# Mutating a minibinder against an MFS transporter

The target was an MFS transporter from *Pleomorphomonas carboxyditropha*, possibly a single domain of it.

Target sequence: MRIAIDIGGARLTATLADNPSARDFAAMLPLDLTFEDYASIEKIAYLPRKLTTEGSGPFANEAIGDLAYYAPWGNIIFYYGNYRYSNDVIRLGRFDGDIAPLLRDGRFAARITRLP

Starting binder sequence: GRIRRRLRSLQKRLERIYADPELSTDERYKKAFKVAKKIIKIYKAGGIDDYSFLDSIARAIWPFKDSDDPELRAKVKEFLKEVYALMAEALAAQ

The predicted pose of the binder on its target:
Amino acid sequence: MRIAIDIGGARLTATLADNPSARDFAAMLPLDLTFEDYASIEKIAYLPRKLTTEGSGPFANEAIGDLAYYAPWGNIIFYYGNYRYSNDVIRLGRFDGDIAPLLRDGRFAARITRLP
Amino acid sequence: GRIRRRLRSLQKRLERIYADPELSTDERYKKAFKVAKKIIKIYKAGGIDDYSFLDSIARAIWPFKDSDDPELRAKVKEFLKEVYALMAEALAAQ
Repeated sequence: MRIAIDIGGARLTATLADNPSARDFAAMLPLDLTFEDYASIEKIAYLPRKLTTEGSGPFANEAIGDLAYYAPWGNIIFYYGNYRYSNDVIRLGRFDGDIAPLLRDGRFAARITRLP
Repeated sequence: GRIRRRLRSLQKRLERIYADPELSTDERYKKAFKVAKKIIKIYKAGGIDDYSFLDSIARAIWPFKDSDDPELRAKVKEFLKEVYALMAEALAAQ
């Protein structure tokens, strides 16, 4: 399943992973969220509810452009810097290409939608 | 070992502070930040290399950057800068 992330006049797309949390996230779409910086490597936004954590656990091949979820806060993560797996983080998918539109200063609004 | 046991004990103490419904926001900030500083001091002394552990401590403290107290905001930002640097070291060490 693919999703769109619209930030101002820019559109990014991502491919969701085949796991219960990613399906639960997709079921909530469309969403209008406000993103902010965390730790100089993440853009984060809080979801209106928590996702299922069924079947979650450590994952490998961490990469810039990963889309993830931090269960204790109930927030989406867009990774734009190098990272490693941390407890309670669930990878939901990955951006399909260039993430330069994420690299803006300050808080920003984004609309996330399912793609056919 | 002994250092990891101390860290787990302090982490549980941090968790209890967050779960305590009787604490005001200011009391929670002060108690939690004091414990987090102690955790990092012991972590550094122990020669430990644990990215996920550091990440959990940083995330626990990060909301305090929005405190109404400007002195606490400054101290929290400096503390987080230190923790993020330790995380970068742990990342490089694999």

All structures and binding effects described here came from computation, not from measurement.

## 1. K65H

The first candidate changed binder K65, a loop residue that only grazed target E36, to histidine. Predicted binding was essentially unchanged, so the starting design remained the reference, the best design so far. H65 made no lasting target contact, which suggests that the lysine's brush with E36 had contributed little.

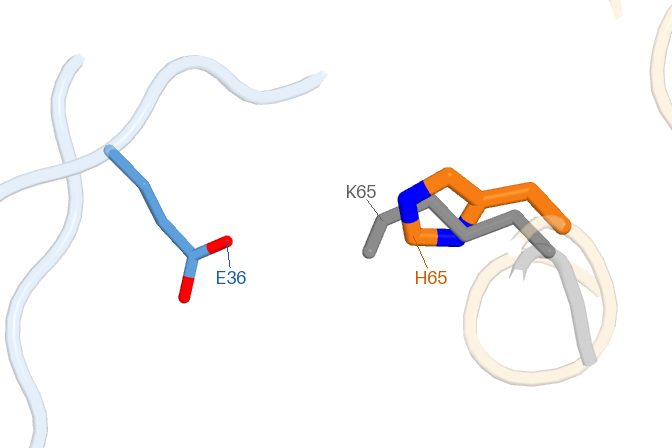
K65H near target E36, with the old side chain in gray, the new one in orange and target residues in blue. Only one of the repeated predictions is pictured each time, with dashes for its possible hydrogen bonds; the discussion ignores those that don't recur across predictions.

## 2. K12R

Binder K12, in helix 1, had no steady contact with the target. Replacing it with arginine was computed to be neutral, and the reference stayed. R12 kept the positive charge and did not engage the target either.

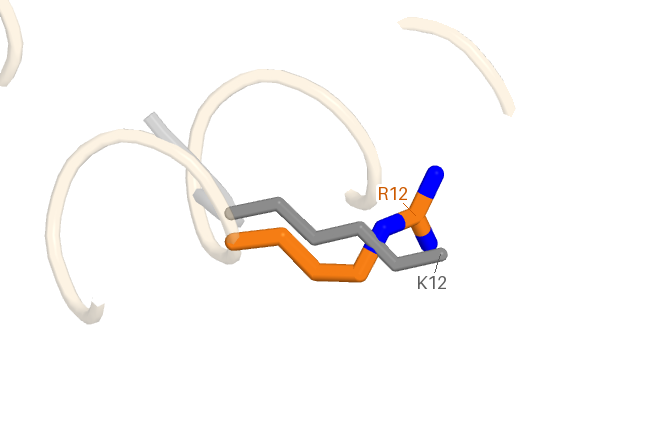
K12R, with no target residue close enough to be drawn.

## 3. R59I

In helix 3, binder R59 formed a salt bridge with target E42, packed against Y38, Y70 and W73, and made a backbone hydrogen bond to Y38. Isoleucine was predicted to diminish binding sharply and was discarded. The complex could not be modelled with confidence. A short, uncharged side chain probably could not replace one that both lay against aromatic rings and reached a carboxylate.

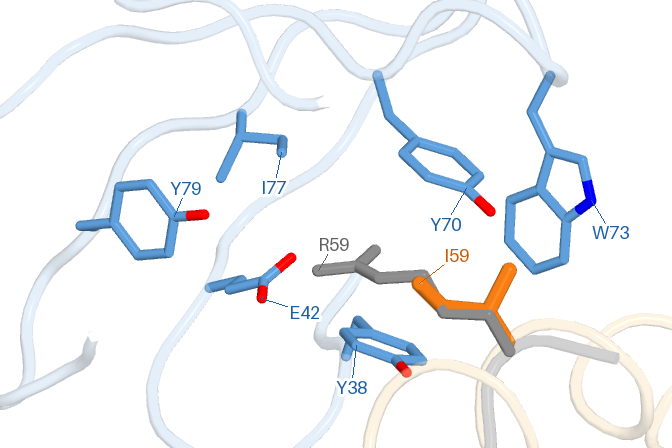
R59I with target Y38, E42, Y70 and W73.

## 4. A58F

This mutation put phenylalanine at binder A58, a helix 3 residue in faint contact with target Y38. Predicted binding was weaker, so alanine stayed. F58 packed against target Y38 and A39, and binder W62 also reached A39, but binder Y84 lost its contact there. The added bulk seems to have disturbed the existing fit.

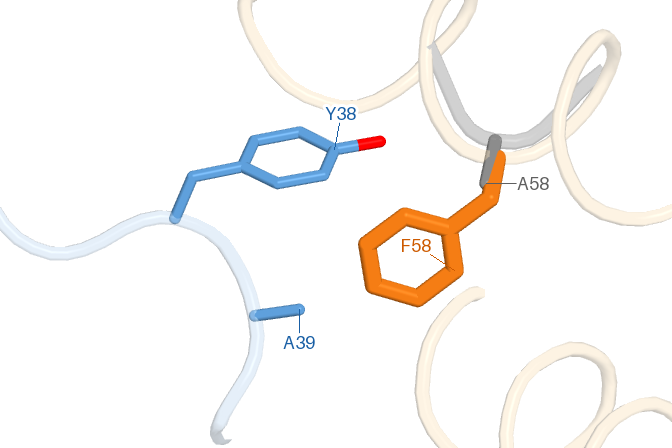
A58F with target Y38 and A39.

## 5. D55A

Binder D55, in helix 3, lay against target S86 and hydrogen-bonded to it. The change to alanine was computed to be unfavorable and was dropped. A55 only skimmed target Y38 and S86. Binder R59 took up a hydrogen bond to S86 but lost its E42 salt bridge and Y38 packing, while binder P63 left target W73. The aspartate may therefore have helped position its neighbors.

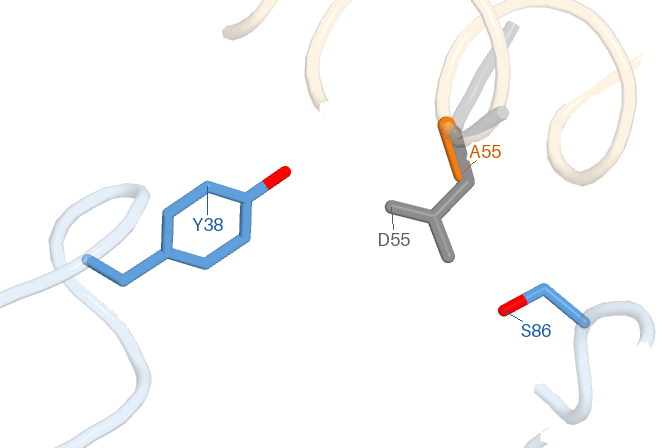
D55A with target Y38 and S86.

## 6. W62H

Histidine replaced binder W62, whose large ring packed from helix 3 against target Y38, I44 and W73. The mutation was predicted to boost binding, and this candidate became the reference.

H62 kept the Y38 packing and added a hydrogen bond to target E36. Binder D55 gained hydrogen bonds to Y38, and binder Y18 met W73. Meanwhile, binder S52 and D55 stopped packing on target S86, and binder R59 on W73. The smaller, polar ring probably suited the nearby carboxylate and let the helix settle differently.

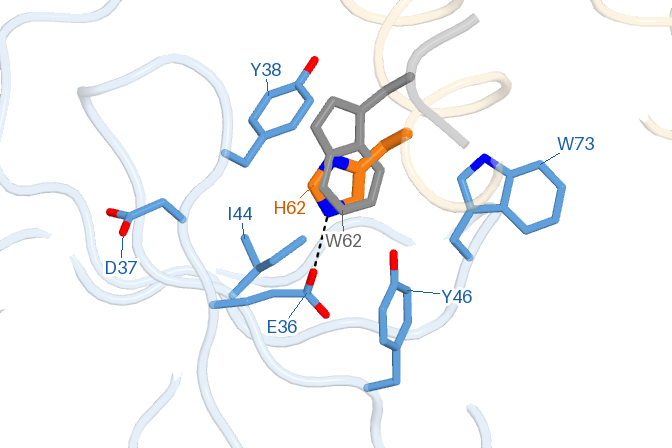
W62H with target E36, Y38, I44 and W73.

## 7. Y84F

Binder Y84, in helix 4, rested on target Y38 and A39, and this mutation removed only its hydroxyl. Predicted binding was weaker, so tyrosine was retained. F84 kept the same partners, binder S52 and D55 regained packing on target S86, and binder R59 gained a backbone hydrogen bond to target W73. These contacts did not explain the decline.

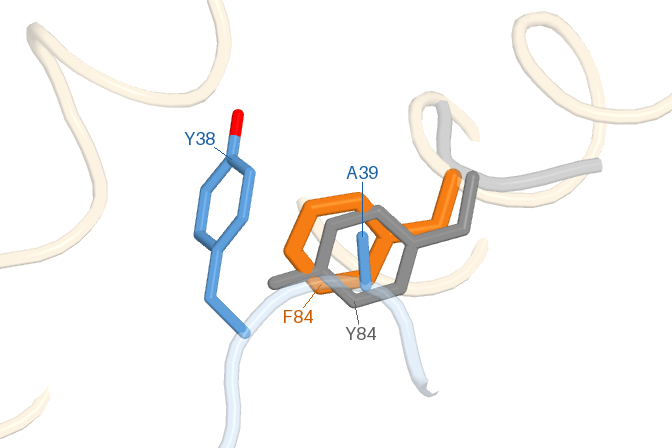
Y84F with target Y38 and A39.

## 8. A58Y

In the current reference, binder A58 packed against target Y38. Tyrosine in its place was computed to be strongly unfavorable and was rejected. No reliable binding arrangement emerged. As with phenylalanine, the likely problem was a large ring in a space suited to a methyl group.

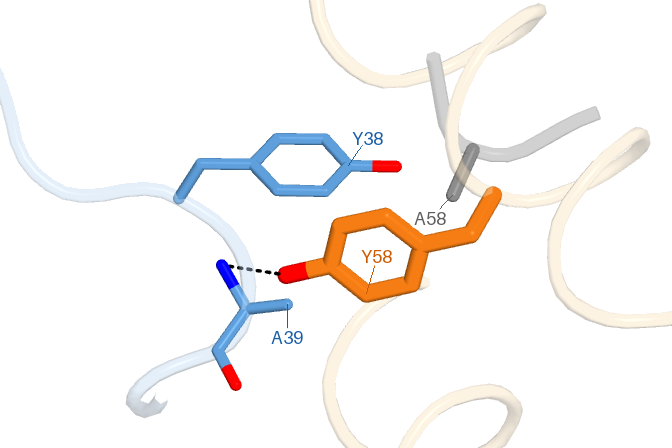
A58Y with target Y38 and A39.

## 9. A58E

The next candidate exchanged that same binder alanine, lying against target Y38, for glutamate. Predicted binding was much weaker, and A58 again stayed. The binder's placement was uncertain. Burying a charge could have been costly, but extra size was the feature shared by all three replacements.

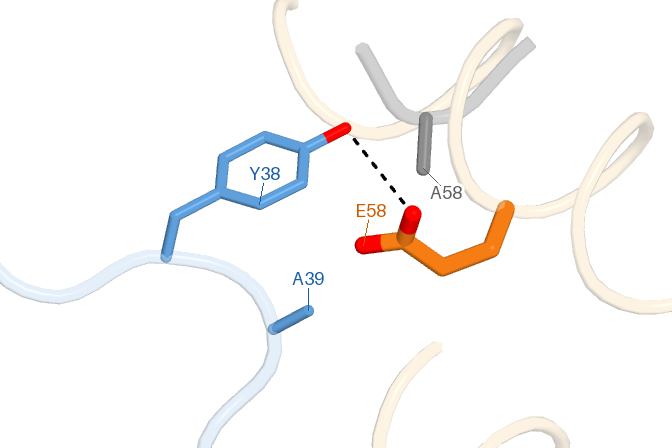
A58E with target Y38 and A39.

## 10. Q11R

Binder Q11, in helix 1, had no persistent target partner. Arginine here was predicted to diminish binding and was not kept. R11 found no partner either, and the only new contact was binder S52 packing on target S86, leaving the loss unexplained.

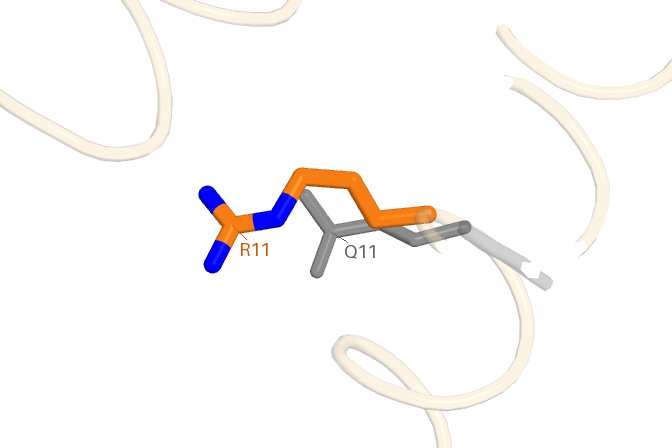
Q11R, with no target residue near enough to appear.

## 11. Y84V

Valine replaced the aromatic ring of binder Y84, which touched target Y38 and A39. Predicted binding was about the same, and the reference kept its tyrosine. V84 packed on A39 alone. Neither ring nor hydroxyl appeared essential, so the missing hydroxyl was not enough to explain the earlier Y84F result.

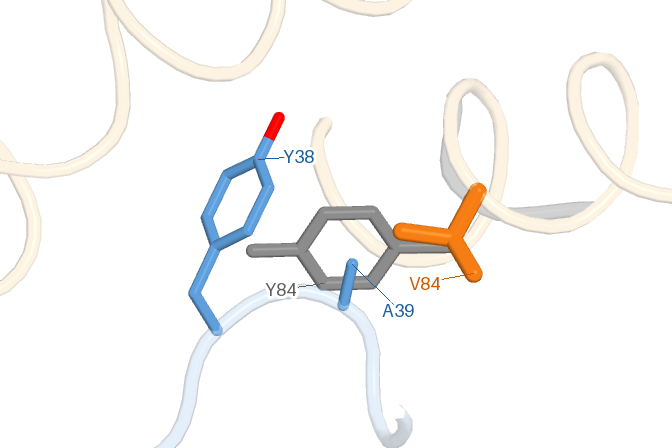
Y84V with target Y38 and A39.

## 12. H62Y

Binder H62, hydrogen-bonded to target E36 and packed against Y38, was changed to tyrosine. This was computed to be highly unfavorable, and histidine stayed.

Y62 kept both interactions, added packing on target E36, I44 and W73, and hydrogen-bonded to the D37 backbone. Binder Y51, R59 and L91 gained contacts too. However, binder Y18 lost target W73, and binder D66 lost its salt bridge with target R107, along with a like-charge approach to E36. Since histidine also outperformed tryptophan, compactness may have mattered more here than extensive contact.

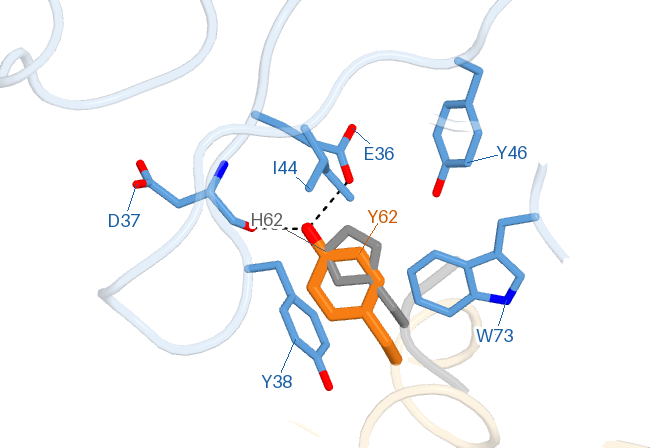
H62Y with target E36, D37, Y38, I44 and W73.

## 13. M87Q

Binder M87, in helix 4, lay just within reach of target Y38. With glutamine there, predicted binding was far weaker, so methionine remained. Q87 had no stable target contact, and binder D55 lost its backbone hydrogen bond to Y38. The nonpolar methionine may have supported local packing in a way that a polar amide could not.

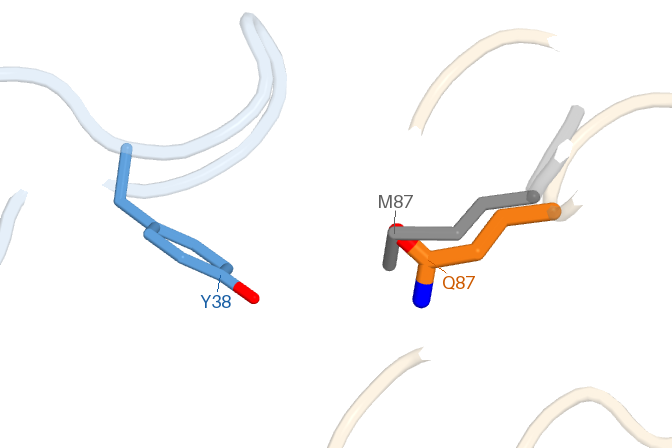
M87Q with target Y38.

## 14. Y51L

Leucine replaced binder Y51, a helix 3 residue that packed on target S86 in the reference. The mutation was predicted to diminish binding greatly and was set aside. L51 made only glancing contact with target R84 and S86, although binder S52 gained packing on S86. Leucine probably lacked the reach and flat face needed to cover this loop.

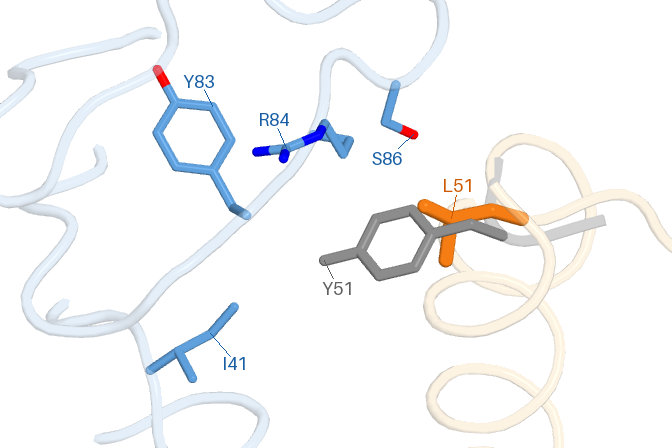
Y51L with target Y83, R84 and S86.

## 15. R59E

This candidate reversed the charge of binder R59, which paired with target E42 and packed against Y38 and Y70. The reversal was computed to be very unfavorable, and arginine stayed. No trustworthy model of the complex resulted. Glutamate could not supply the salt bridge and would probably have repelled E42.

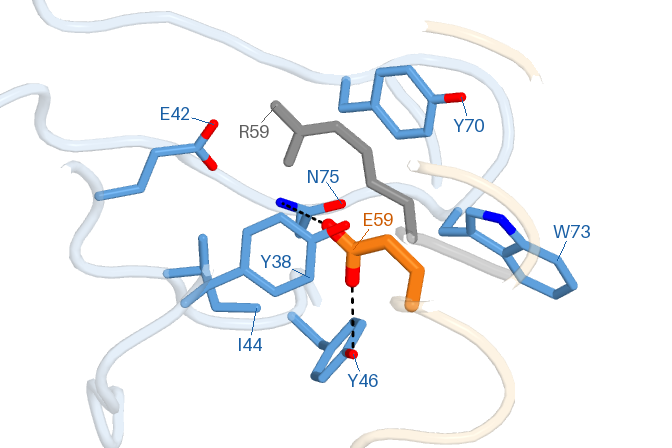
R59E with target Y38, E42, Y70 and W73.

## 16. R59G

Glycine removed the side chain with which binder R59 engaged target E42, Y38 and Y70. Predicted binding was much weaker, leaving the reference in place. Again the binder could not be placed confidently. Glycine can destabilize a helix, but the similar results with isoleucine and glutamate pointed to the loss of arginine's reach and positive charge.

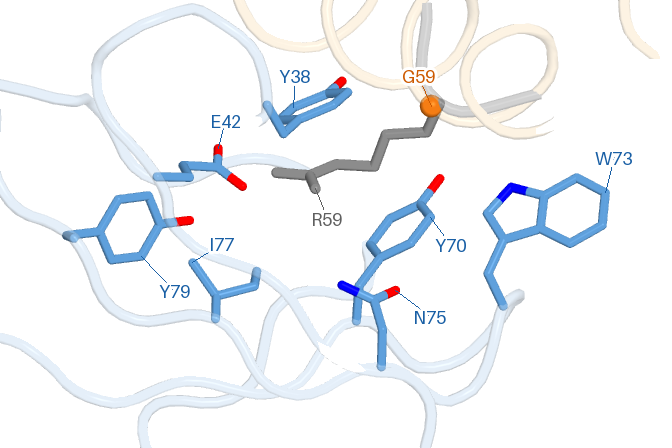
R59G with target Y38, E42, Y70 and W73.

## 17. P63L

Binder P63, in helix 3, was in marginal contact with target Y46. Leucine here was predicted to boost binding, and the candidate carrying W62H+P63L became the reference. L63 packed against target Y46 and W73, and binder A60 also came to rest on W73. The longer nonpolar side chain probably covered these rings better, and removing proline may have relaxed the helix.

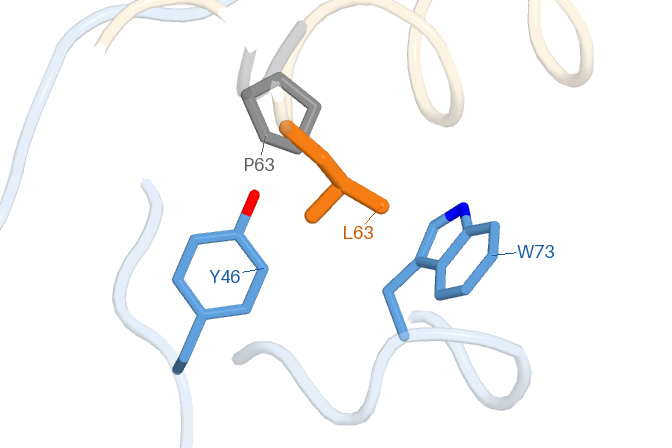
P63L with target Y46 and W73.

## 18. S52D

From helix 3, binder S52 hydrogen-bonded to both the side chain and the backbone of target N87. Aspartate was computed to be markedly unfavorable and was not adopted. D52 kept the backbone bond and packed on target S86, but lost the bond to the N87 side chain. Serine's small hydroxyl can both donate and accept hydrogen bonds, which probably suited this site better than a carboxylate that only accepts.

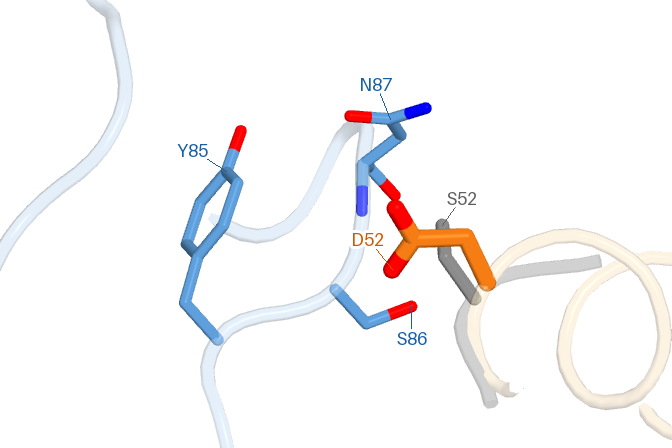
S52D with target Y85, S86 and N87.

## 19. L91Y

Binder L91, in helix 4, packed against target Y83 and R84. With tyrosine in its place, predicted binding was stronger, and the mutation was carried forward. Y91 kept both partners and added a backbone hydrogen bond with R84. A flat ring bearing a polar group plausibly suited this partly aromatic, partly polar loop better than leucine did.

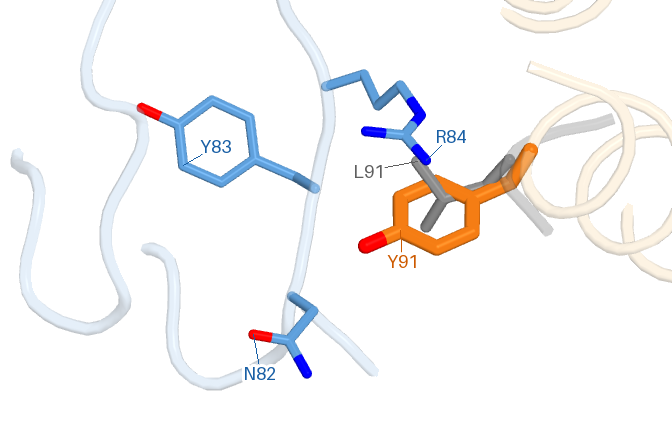
L91Y with target N82, Y83 and R84.

## The resulting design

The best design overall carried W62H+P63L+L91Y. Its predicted binding was much stronger than that of the starting design, and its interface was modelled with confidence.

Final binder sequence: GRIRRRLRSLQKRLERIYADPELSTDERYKKAFKVAKKIIKIYKAGGIDDYSFLDSIARAIHLFKDSDDPELRAKVKEFLKEVYALMAEAYAAQ

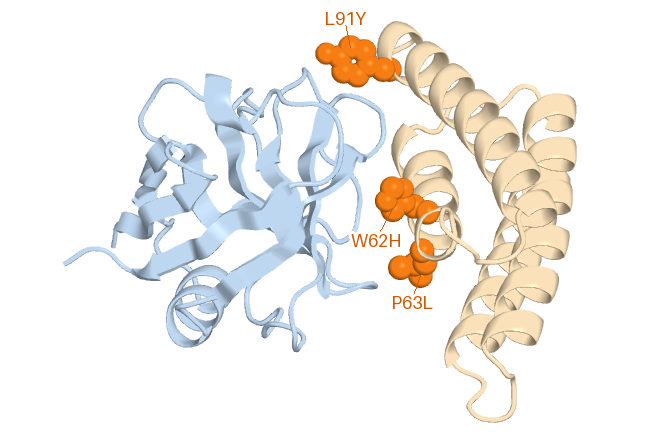
The whole final complex, with the target in pale blue, the binder in pale orange and the side chains that differ from the start as orange spheres.

## What this target wants from a binder

The predictions favored an interface centered on binder helix 3, gathered around target Y38. They favored arginine at binder position 59 to pair with target E42 and lie against Y38 and Y70, and a small alanine beside it at 58. Binder position 62 did best with a compact histidine bonded to target E36, and 63 with a nonpolar leucine on target Y46 and W73.

Along the target loop from Y83 to N87, the preferred binder residues were serine at 52 for hydrogen bonds to N87, aspartate at 55 for bonds to S86 and nearby Y38, and tyrosines at 51 and 91 against R84. Binder M87 was worth keeping despite its slight contact, while binder position 84 tolerated valine in place of tyrosine, though phenylalanine fared worse.

The predictions argued against replacing binder R59, enlarging A58, placing a larger ring at 62, shortening Y51 or D55, charging S52, or making M87 polar. Mutations at binder positions 11, 12 and 65 brought no computed gain. Extra contacts alone were a poor guide, since several candidates gained them while their predicted binding weakened.